User: The target is a DUF465 domain-containing protein from a Poribacteria bacterium, and the binder is a 91-residue minibinder. What kind of surface is the binder facing?
Target sequence: MNYNYKLQKELNGEYQLLNRARSRHQHFEKLIDSIQERIIELETLHKKLEMNDPDFAVHAEAERVLYRHNTSPECSQDSAVKKAG
Starting binder: SEREELKVKLKGQIYIMQILFDVLKEVLDSDEDEFPEVPKVTIEEIAEDVDKSDVVKDGIVEVIAELEDEDIDEDVIDEVEDVFDELLDLI

Structure prediction before any mutation:
């Protein structure tokens, strides 16, 4: 008679799935919050640029927000300045 | 000009982030591992600008880098990459 063992094994499997789903939910919430903050930053900078204000500080801030974690110089601007490659 | 290129890139990243936000929210509301369809209509605004694949790729790099900074589980990153593959197919 091993029907209690079989049921216990199935319950442990269900708990493992629940824990994975709970962890996934927390990570998606954190990701969604981060994306929402980035959207607000980008919209603010887009509006400043759309006003056609020739403020160079806005350009530097926009590049910083766009490429916060990316170091690709080819994407930042069409510049003739040669920096470490 | 550099100012106009920044405007296009900012608009493109805003759009991609909005799509990703909507898709991830549907995944969060779902009990299944399937991700929802990415809306084609909202991508057409990016498509009228130049070089939409570069805009998508830049947005993907920044989102993945933010996930890695926040120590997000790689299972979540894999699902985000699936969403990005869907986006690339629509473009």
């Amino acid at each position: 008679m091993n029907y209690n063992y079989k049921l216990q094994k199935e319950l442990n499997g269900e708990y493992q799935l629940l824990n994975r789903a709970r962890s996934r939910h927390q990570h998606f919430e954190k990701l969604i919050d981060s994306i929402q903050e980035r959207i607000i930053e980008l919209e603010t900078l887009h509006k400043k640029l759309e006003m056609n204000d020739p403020d160079f500080a806005v350009h530097a801030e926009a590049e910083r927000v766009l490429y916060r974690h990316n170091t690709s110089p080819e994407c930042s601007q069409d510049s003739a300045v040669k920096k470490a490659g | 000009s550099e100012r106009e290129e920044l405007k296009v890139k900012l608009k493109g990243q805003i759009y991609i982030m909005q799509i990703l936000f909507d898709v991830l929210k549907e995944v969060l509301d779902s009990d299944e591992d399937e991700f929802p369809e990415v809306p084609k209509v909202t991508i057409e605004e990016i498509a009228e600008d130049v070089d939409k694949s570069d805009v998508v790729k830049d947005g993907i790099v920044e989102v993945i880098a933010e996930l890695e900074d926040e120590d997000i589980d790689e299972d979540v990153i894999d699902e985000v990459e699936d969403v990005f593959d869907e986006l690339l197919d629509l473009i």

Expert: It faces a mostly helical surface. Target residues F28, L31, I32, I35, I39, L42, L49 and L66 supply a greasy stripe, and charged or polar ones surround it: R24, H25, H27, K30 and R38 on the basic side, E29, E43, E50 and E63 on the acidic side. The binder lays its long helix 1 along the stripe, while helix 2, the following loop and the start of helix 3 cover the region around R24 to R38 and H69. The structures here are predicted, and whether a substitution counts as better or worse is judged from those predictions, not from a binding experiment.

User: The first trial is D33E+E66I. D33 is in the loop after helix 1, and E66 is in helix 2. How does the pair fare against the starting design?

Expert: It is disfavored by the calculation, so the starting design stays the best design so far. There, binder D33 forms a salt bridge with target R24, while binder E66 hydrogen-bonds to S34 and forms a salt bridge with R68. The variant's predicted placement is too uncertain to read new contacts from. D33E keeps its negative charge but E66I loses one, which may cost the pairing with R68. The trial cannot separate the two substitutions.

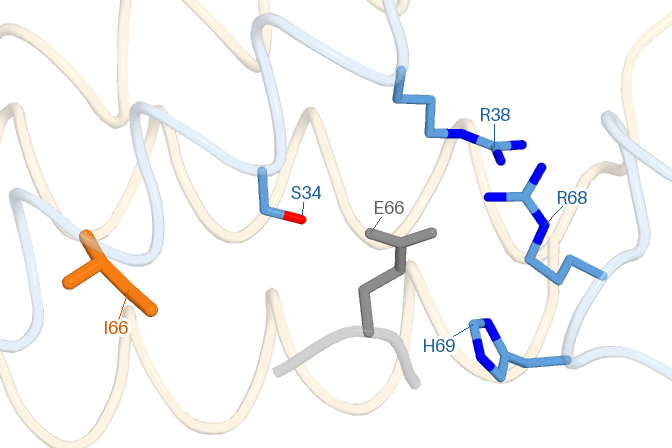
Close-up of E66I, laid onto the earlier design's pose, with the old side chain in gray, the new one in orange and target residues S34, R38, R68 and H69 in blue. The close-ups each come from a single predicted structure, whose polar contacts are dashed; only those that persist from model to model count as bonds in the text.

User: Next, on the same starting design, comes L6F+E70A, one substitution in helix 1 and one in the loop after helix 2. What happens?

Expert: The complex is predicted to be destabilized, and the starting design is kept. Binder L6 sits against target H59 and E63, and E70 uses its backbone to hydrogen-bond to K30. No reliable placement emerges for the variant. Phenylalanine is still greasy, and alanine still has a backbone, so the old contacts do not explain the loss or say which substitution causes it.

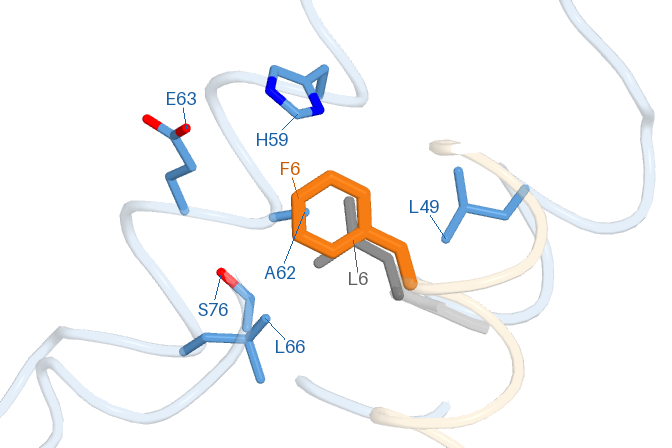
Close-up of L6F, with target residues L49, H59, A62, E63, L66 and S76.

User: Then D69S, alone, in the loop beside E70. Does replacing that acid matter?

Expert: Yes, it is favored by the calculation, and S69 is carried forward. The contacts do not show why. D69 hydrogen-bonds to target H69, whereas S69 holds no lasting contact. Elsewhere, E70 loses its backbone hydrogen bond to K30, and E79 no longer touches F28. The gain comes despite a shorter list of contacts, a reminder that counting them does not settle the outcome.

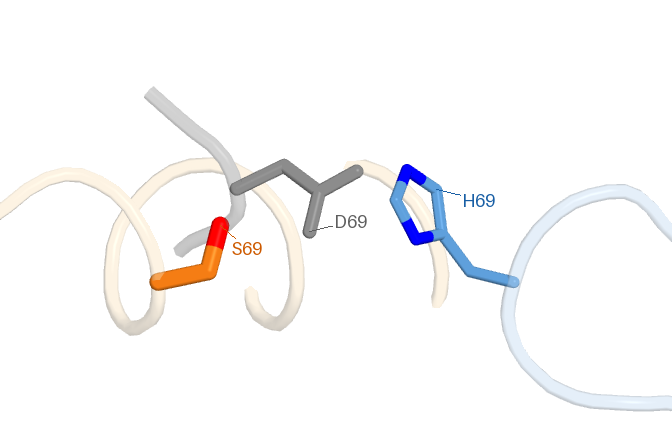
Close-up of D69S, with target residue H69.

User: With S69 in place, R3H+L28K changes both ends of helix 1. What does the prediction say?

Expert: The pair is predicted to stabilize the complex, and both substitutions join the best design so far. Like R3, H3 uses its side chain to hydrogen-bond to the backbone of target L49. It still packs against L49, but touches P54 instead of H59. K28 keeps the contacts L28 had with H25, F28 and I32, and its backbone hydrogen-bonds to R24. Lysine's long carbon chain probably lets it cover the greasy residues while carrying a charge. How much each substitution contributes is unknown.

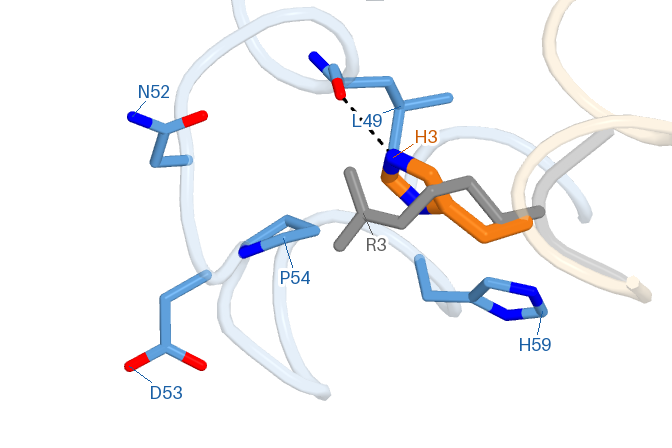
Close-up of R3H, with target residues L49, N52, D53, P54 and H59.

User: S30T adds one methyl group in the loop after helix 1. Is that small change noticed?

Expert: It is disfavored by the calculation, and S30 stays. S30 only grazes target R24, and T30 has no lasting contact, so the residue itself explains little. The whole pose shifts: binder V27 picks up Y15 and L18, E79 also reaches L18, and K28 loses H25. The loss may reflect that shift, though the contacts do not prove it.

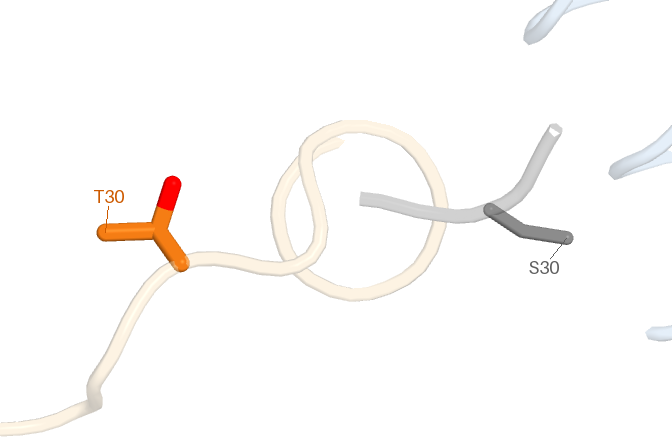
Close-up of S30T, with the old binder laid onto the new pose and no target residue close enough to be drawn.

User: Now four at once: L6E+F21N+K28W in helix 1 and E62Q in helix 2. How does the set compare?

Expert: It is strongly disfavored by the calculation, and none of the four is kept. In the best design so far, binder L6 nestles among target L49, H59, A62, E63 and L66. F21 covers I32, I35 and Q36, K28 covers H25, F28 and I32, and E62 touches R38 and H69. The variant has no dependable placement. One likely problem is E6, which would bring a negative charge to a largely greasy spot beside target E63, but the blame cannot be divided.

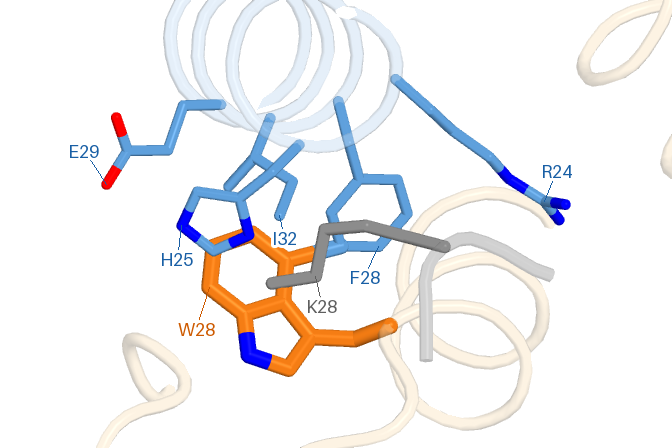
Close-up of K28W, with target residues R24, H25, F28, E29 and I32.

User: E66 comes up again, this time alone, as E66T. Can threonine stand in for it?

Expert: Not according to the prediction: the substitution is predicted to destabilize the complex, and E66 is retained. E66 packs against target S34, while T66 makes no steady contact, perhaps because its side chain is shorter. Elsewhere, binder L6 loses E63, and binder E2 comes close to that same acid, an unfavorable pairing of like charges.

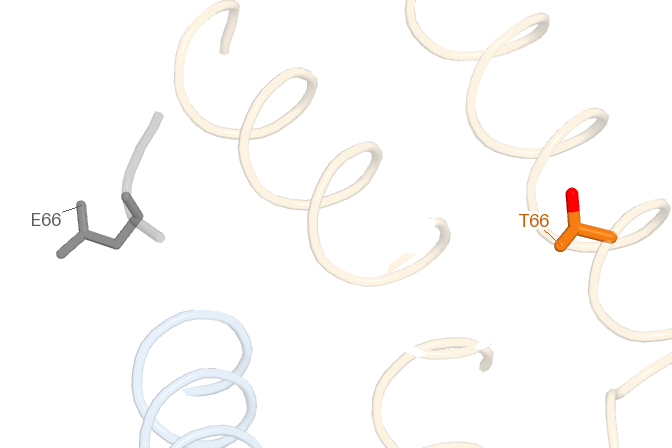
Close-up of E66T, with the old binder laid onto the new pose and no target residue close enough to be drawn.

User: What about L10Q+E79R, which puts a polar residue mid-helix 1 and reverses a charge in helix 3?

Expert: The calculation disfavors this pair by a wide margin, so L10 and E79 remain. L10 packs against target L42, L45, H46 and L66; Q10 keeps H46, gains L49 and A62, and loses the others. E79 forms a salt bridge with R24 and touches F28, but R79 makes no steady contact. Arginine facing arginine should repel, which may contribute. Binder F21 and E70 gain contacts while H3, L6 and K9 each lose one, and the two substitutions remain entangled.

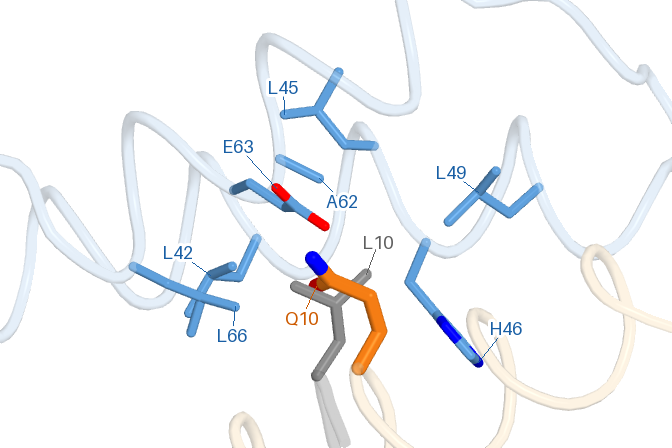
Close-up of L10Q, with target residues L42, L45, H46, L49, A62, E63 and L66.

User: L10I keeps position 10 greasy and changes only the side chain's shape. Does that register?

Expert: Hardly: the prediction is essentially neutral, and L10 stays. I10 still packs against target L42, H46 and L66, losing only L45. The likely reason is that isoleucine matches leucine in size and greasiness.

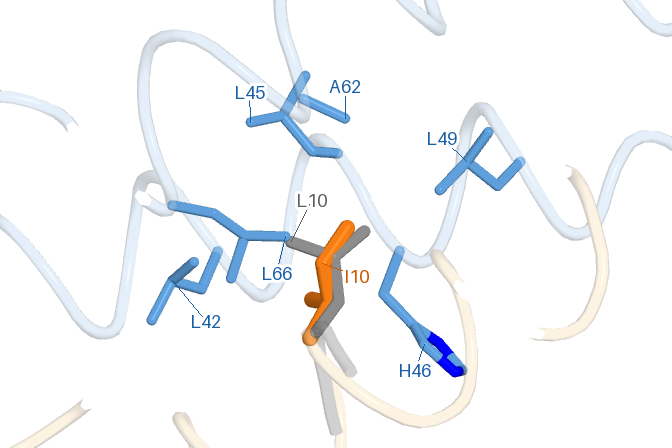
Close-up of L10I, with target residues L42, L45, H46, L49, A62 and L66.

User: L24D swaps a greasy helix 1 residue for an acid, with nothing else changed. What is the result?

Expert: The complex is predicted to be strongly destabilized, and L24 is kept. L24 packs against target F28, L31 and I32, all greasy. D24 has no trustworthy placement. Burying a charge among such residues is costly, which probably accounts for the loss, and here no second substitution shares the blame.

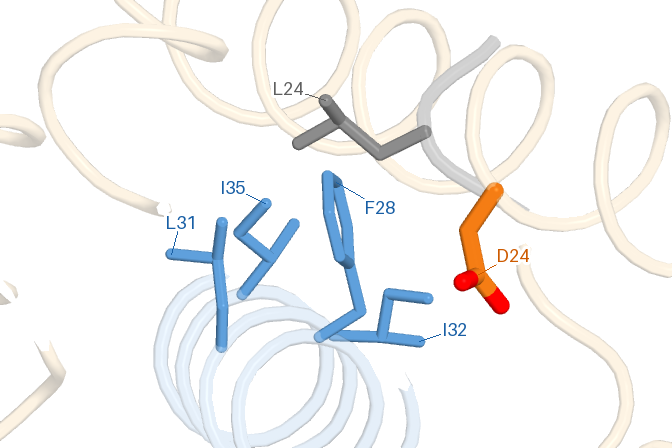
Close-up of L24D, laid onto the earlier design's pose, with target residues F28, L31, I32 and I35.

User: Another set of four, all in helix 1, is L6N+K11T+K28A+D29E. How does it do?

Expert: It is heavily disfavored by the calculation, leaving the best design so far unchanged. K11 and D29 make only glancing contact with target H46 and H25. L6 and K28 do far more, L6 against L49, H59, A62, E63 and L66, and K28 against H25, F28 and I32. No new contacts can be read with confidence. Polar N6 and small A28 would both be expected to cover less greasy surface, but their shares cannot be separated.

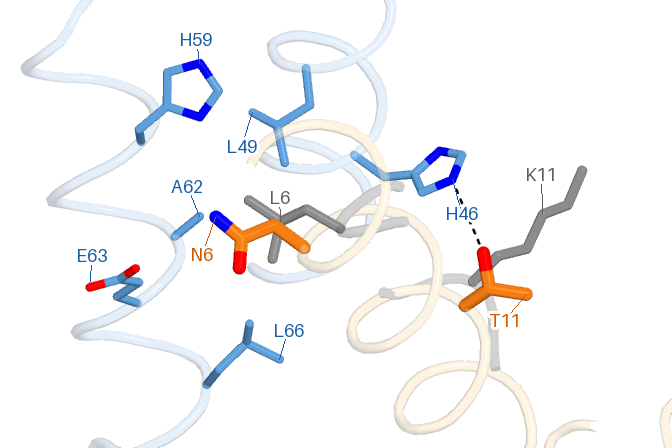
Close-up of L6N and K11T, with target residues H46, L49, H59, A62, E63 and L66.

User: L6F returns, now alone and on the improved design. Is phenylalanine acceptable there?

Expert: It appears to be: the calculation finds practically no difference, so L6 simply stays. F6 still packs against target H59, A62, E63 and L66, losing L49, while binder K7 loses E50. One greasy side chain seems to substitute for another. That casts some suspicion on E70A in the earlier pair, although the rest of the binder has changed since then.

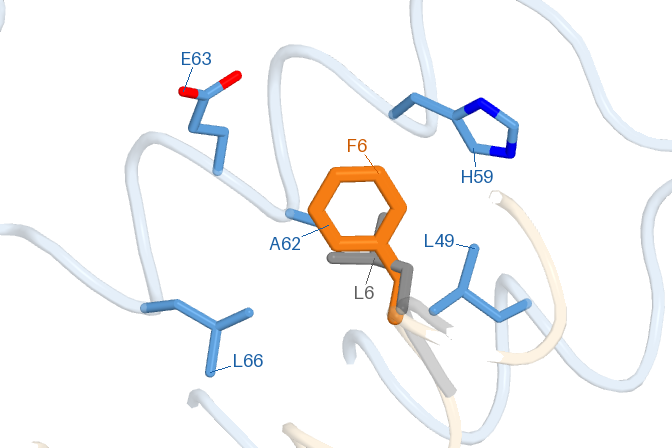
Close-up of L6F, with target residues L49, H59, A62, E63 and L66.

User: E62Q+I72F joins a helix 2 substitution to one in the loop before helix 3. Which way does it go?

Expert: It is predicted to destabilize the complex, and neither substitution is adopted. E62 touches target R38 and H69; Q62 touches Y67 instead. I72 packs against H27, while F72 moves to K30 and L31. Losing the negative charge near R38 may hurt, but the pair does not show which substitution is responsible.

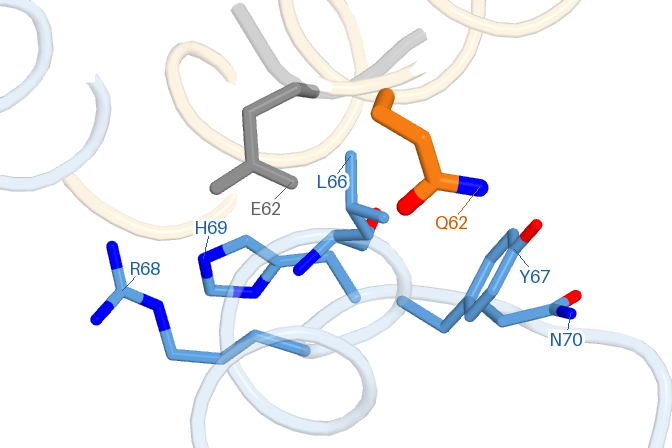
Close-up of E62Q, with the old binder laid onto the new pose and target residues L66, Y67, R68, H69 and N70.

User: And L24N+K28L+E70P+E79K? That spans helix 1, the loop and helix 3, and brings back the original leucine at 28.

Expert: The set is disfavored by a large margin, and all four are dropped. L24 packs against target F28, L31 and I32, and K28 against H25, F28 and I32. E70 forms a salt bridge with K30, and E79 another with R24. The variant's placement is unreliable. K79 would set positive against positive at R24, a plausible part of the loss, but only a part that cannot be measured here.

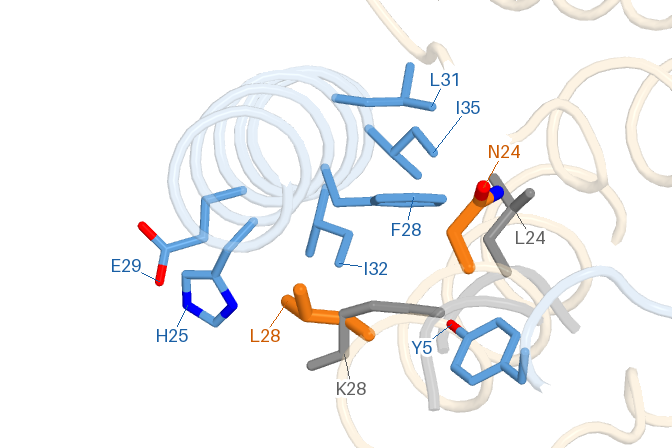
Close-up of K28L and L24N, with target residues Y5, H25, F28, E29, L31, I32 and I35.

User: K28Y tests position 28 alone. Would an aromatic ring suit F28 on the target?

Expert: The prediction says no, strongly disfavoring it, and K28 is kept. K28 packs against target H25, F28 and I32, and its backbone hydrogen-bonds to R24. Y28 has no dependable placement. A bulky, rigid ring may fit less easily than lysine's slim, flexible chain.

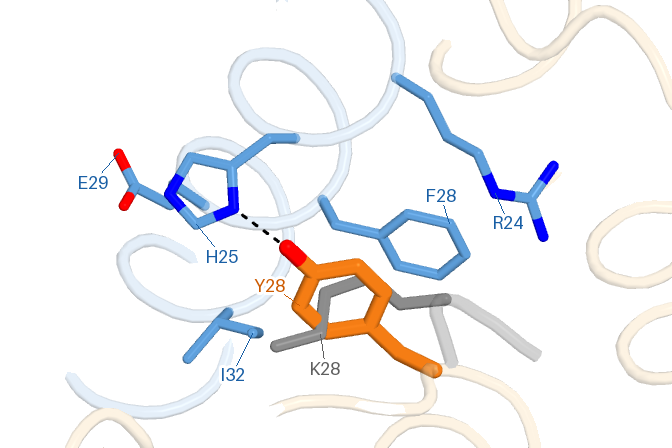
Close-up of K28Y, with target residues R24, H25, F28, E29 and I32.

User: Finally, F21K+E62V+E70D+I72F changes helix 1, helix 2 and two loop positions together. How does it compare?

Expert: It is strongly favored by the calculation, and all four are carried forward. K21 still packs against target I32, loses I35 and hydrogen-bonds to Q36. V62 keeps R38 but drops H69. D70 loses E70's contacts with K30, and F72 holds H27 while adding K30 and L31. Binder E66 also gains L31, and D73 hydrogen-bonds to S23; H3, K7 and L10 each lose a contact. Phenylalanine's larger greasy surface may help at 72, but I72F also appears in the losing pair with E62Q, so the credit belongs to the set.

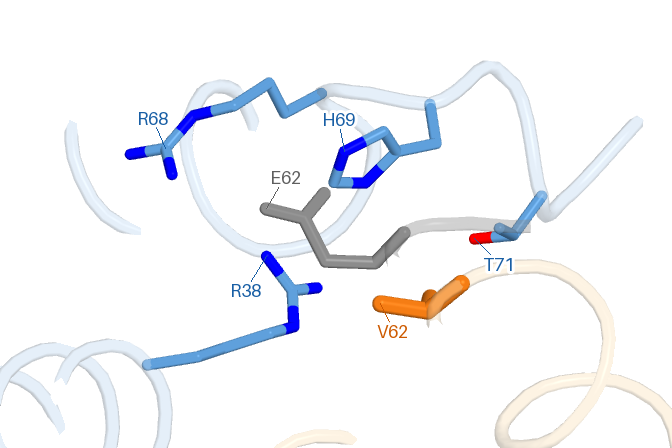
Close-up of E62V, with target residues R38, R68, H69 and T71.

User: So which design ends up as the overall best?

Expert: This last one, which carries R3H, F21K, L28K, E62V, D69S, E70D and I72F. It is predicted to be far better than the starting design, with a confidently modelled interface.
Final binder: SEHEELKVKLKGQIYIMQILKDVLKEVKDSDEDEFPEVPKVTIEEIAEDVDKSDVVKDGIVVVIAELESDDFDEDVIDEVEDVFDELLDLI

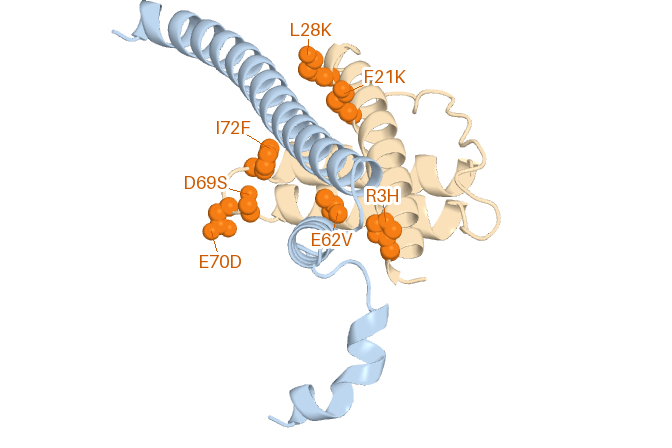
The whole final complex, with the target in pale blue, the binder in pale orange and the side chains that differ from the start as orange spheres.

User: What, then, does this target want from a binder?

Expert: The predictions favor a greasy face on helix 1. Position 24 needs a side chain like leucine against target F28, L31 and I32; aspartate alone is strongly disfavored. Position 10 accepts leucine or isoleucine, and position 6 leucine or phenylalanine. Polar or charged replacements at 6 and 10 appear only in losing combinations, so the warning there is softer.

At 28, lysine covers greasy residues and, in the final model, also pairs with target E29. Tyrosine alone is strongly disfavored there. Around the basic residues, acids look useful: E66 is preferred to threonine, and E79 faces R24, where arginine and lysine occur only in losing sets. More acid is not always better, though, since D69S is favored on its own.

Lysine at 21, valine at 62, aspartate at 70 and phenylalanine at 72 are promising as a group, but their separate effects remain untested. The main things to avoid are a charge buried in the greasy stripe, a bulky ring at 28 and a positive charge facing R24, the last with less certainty.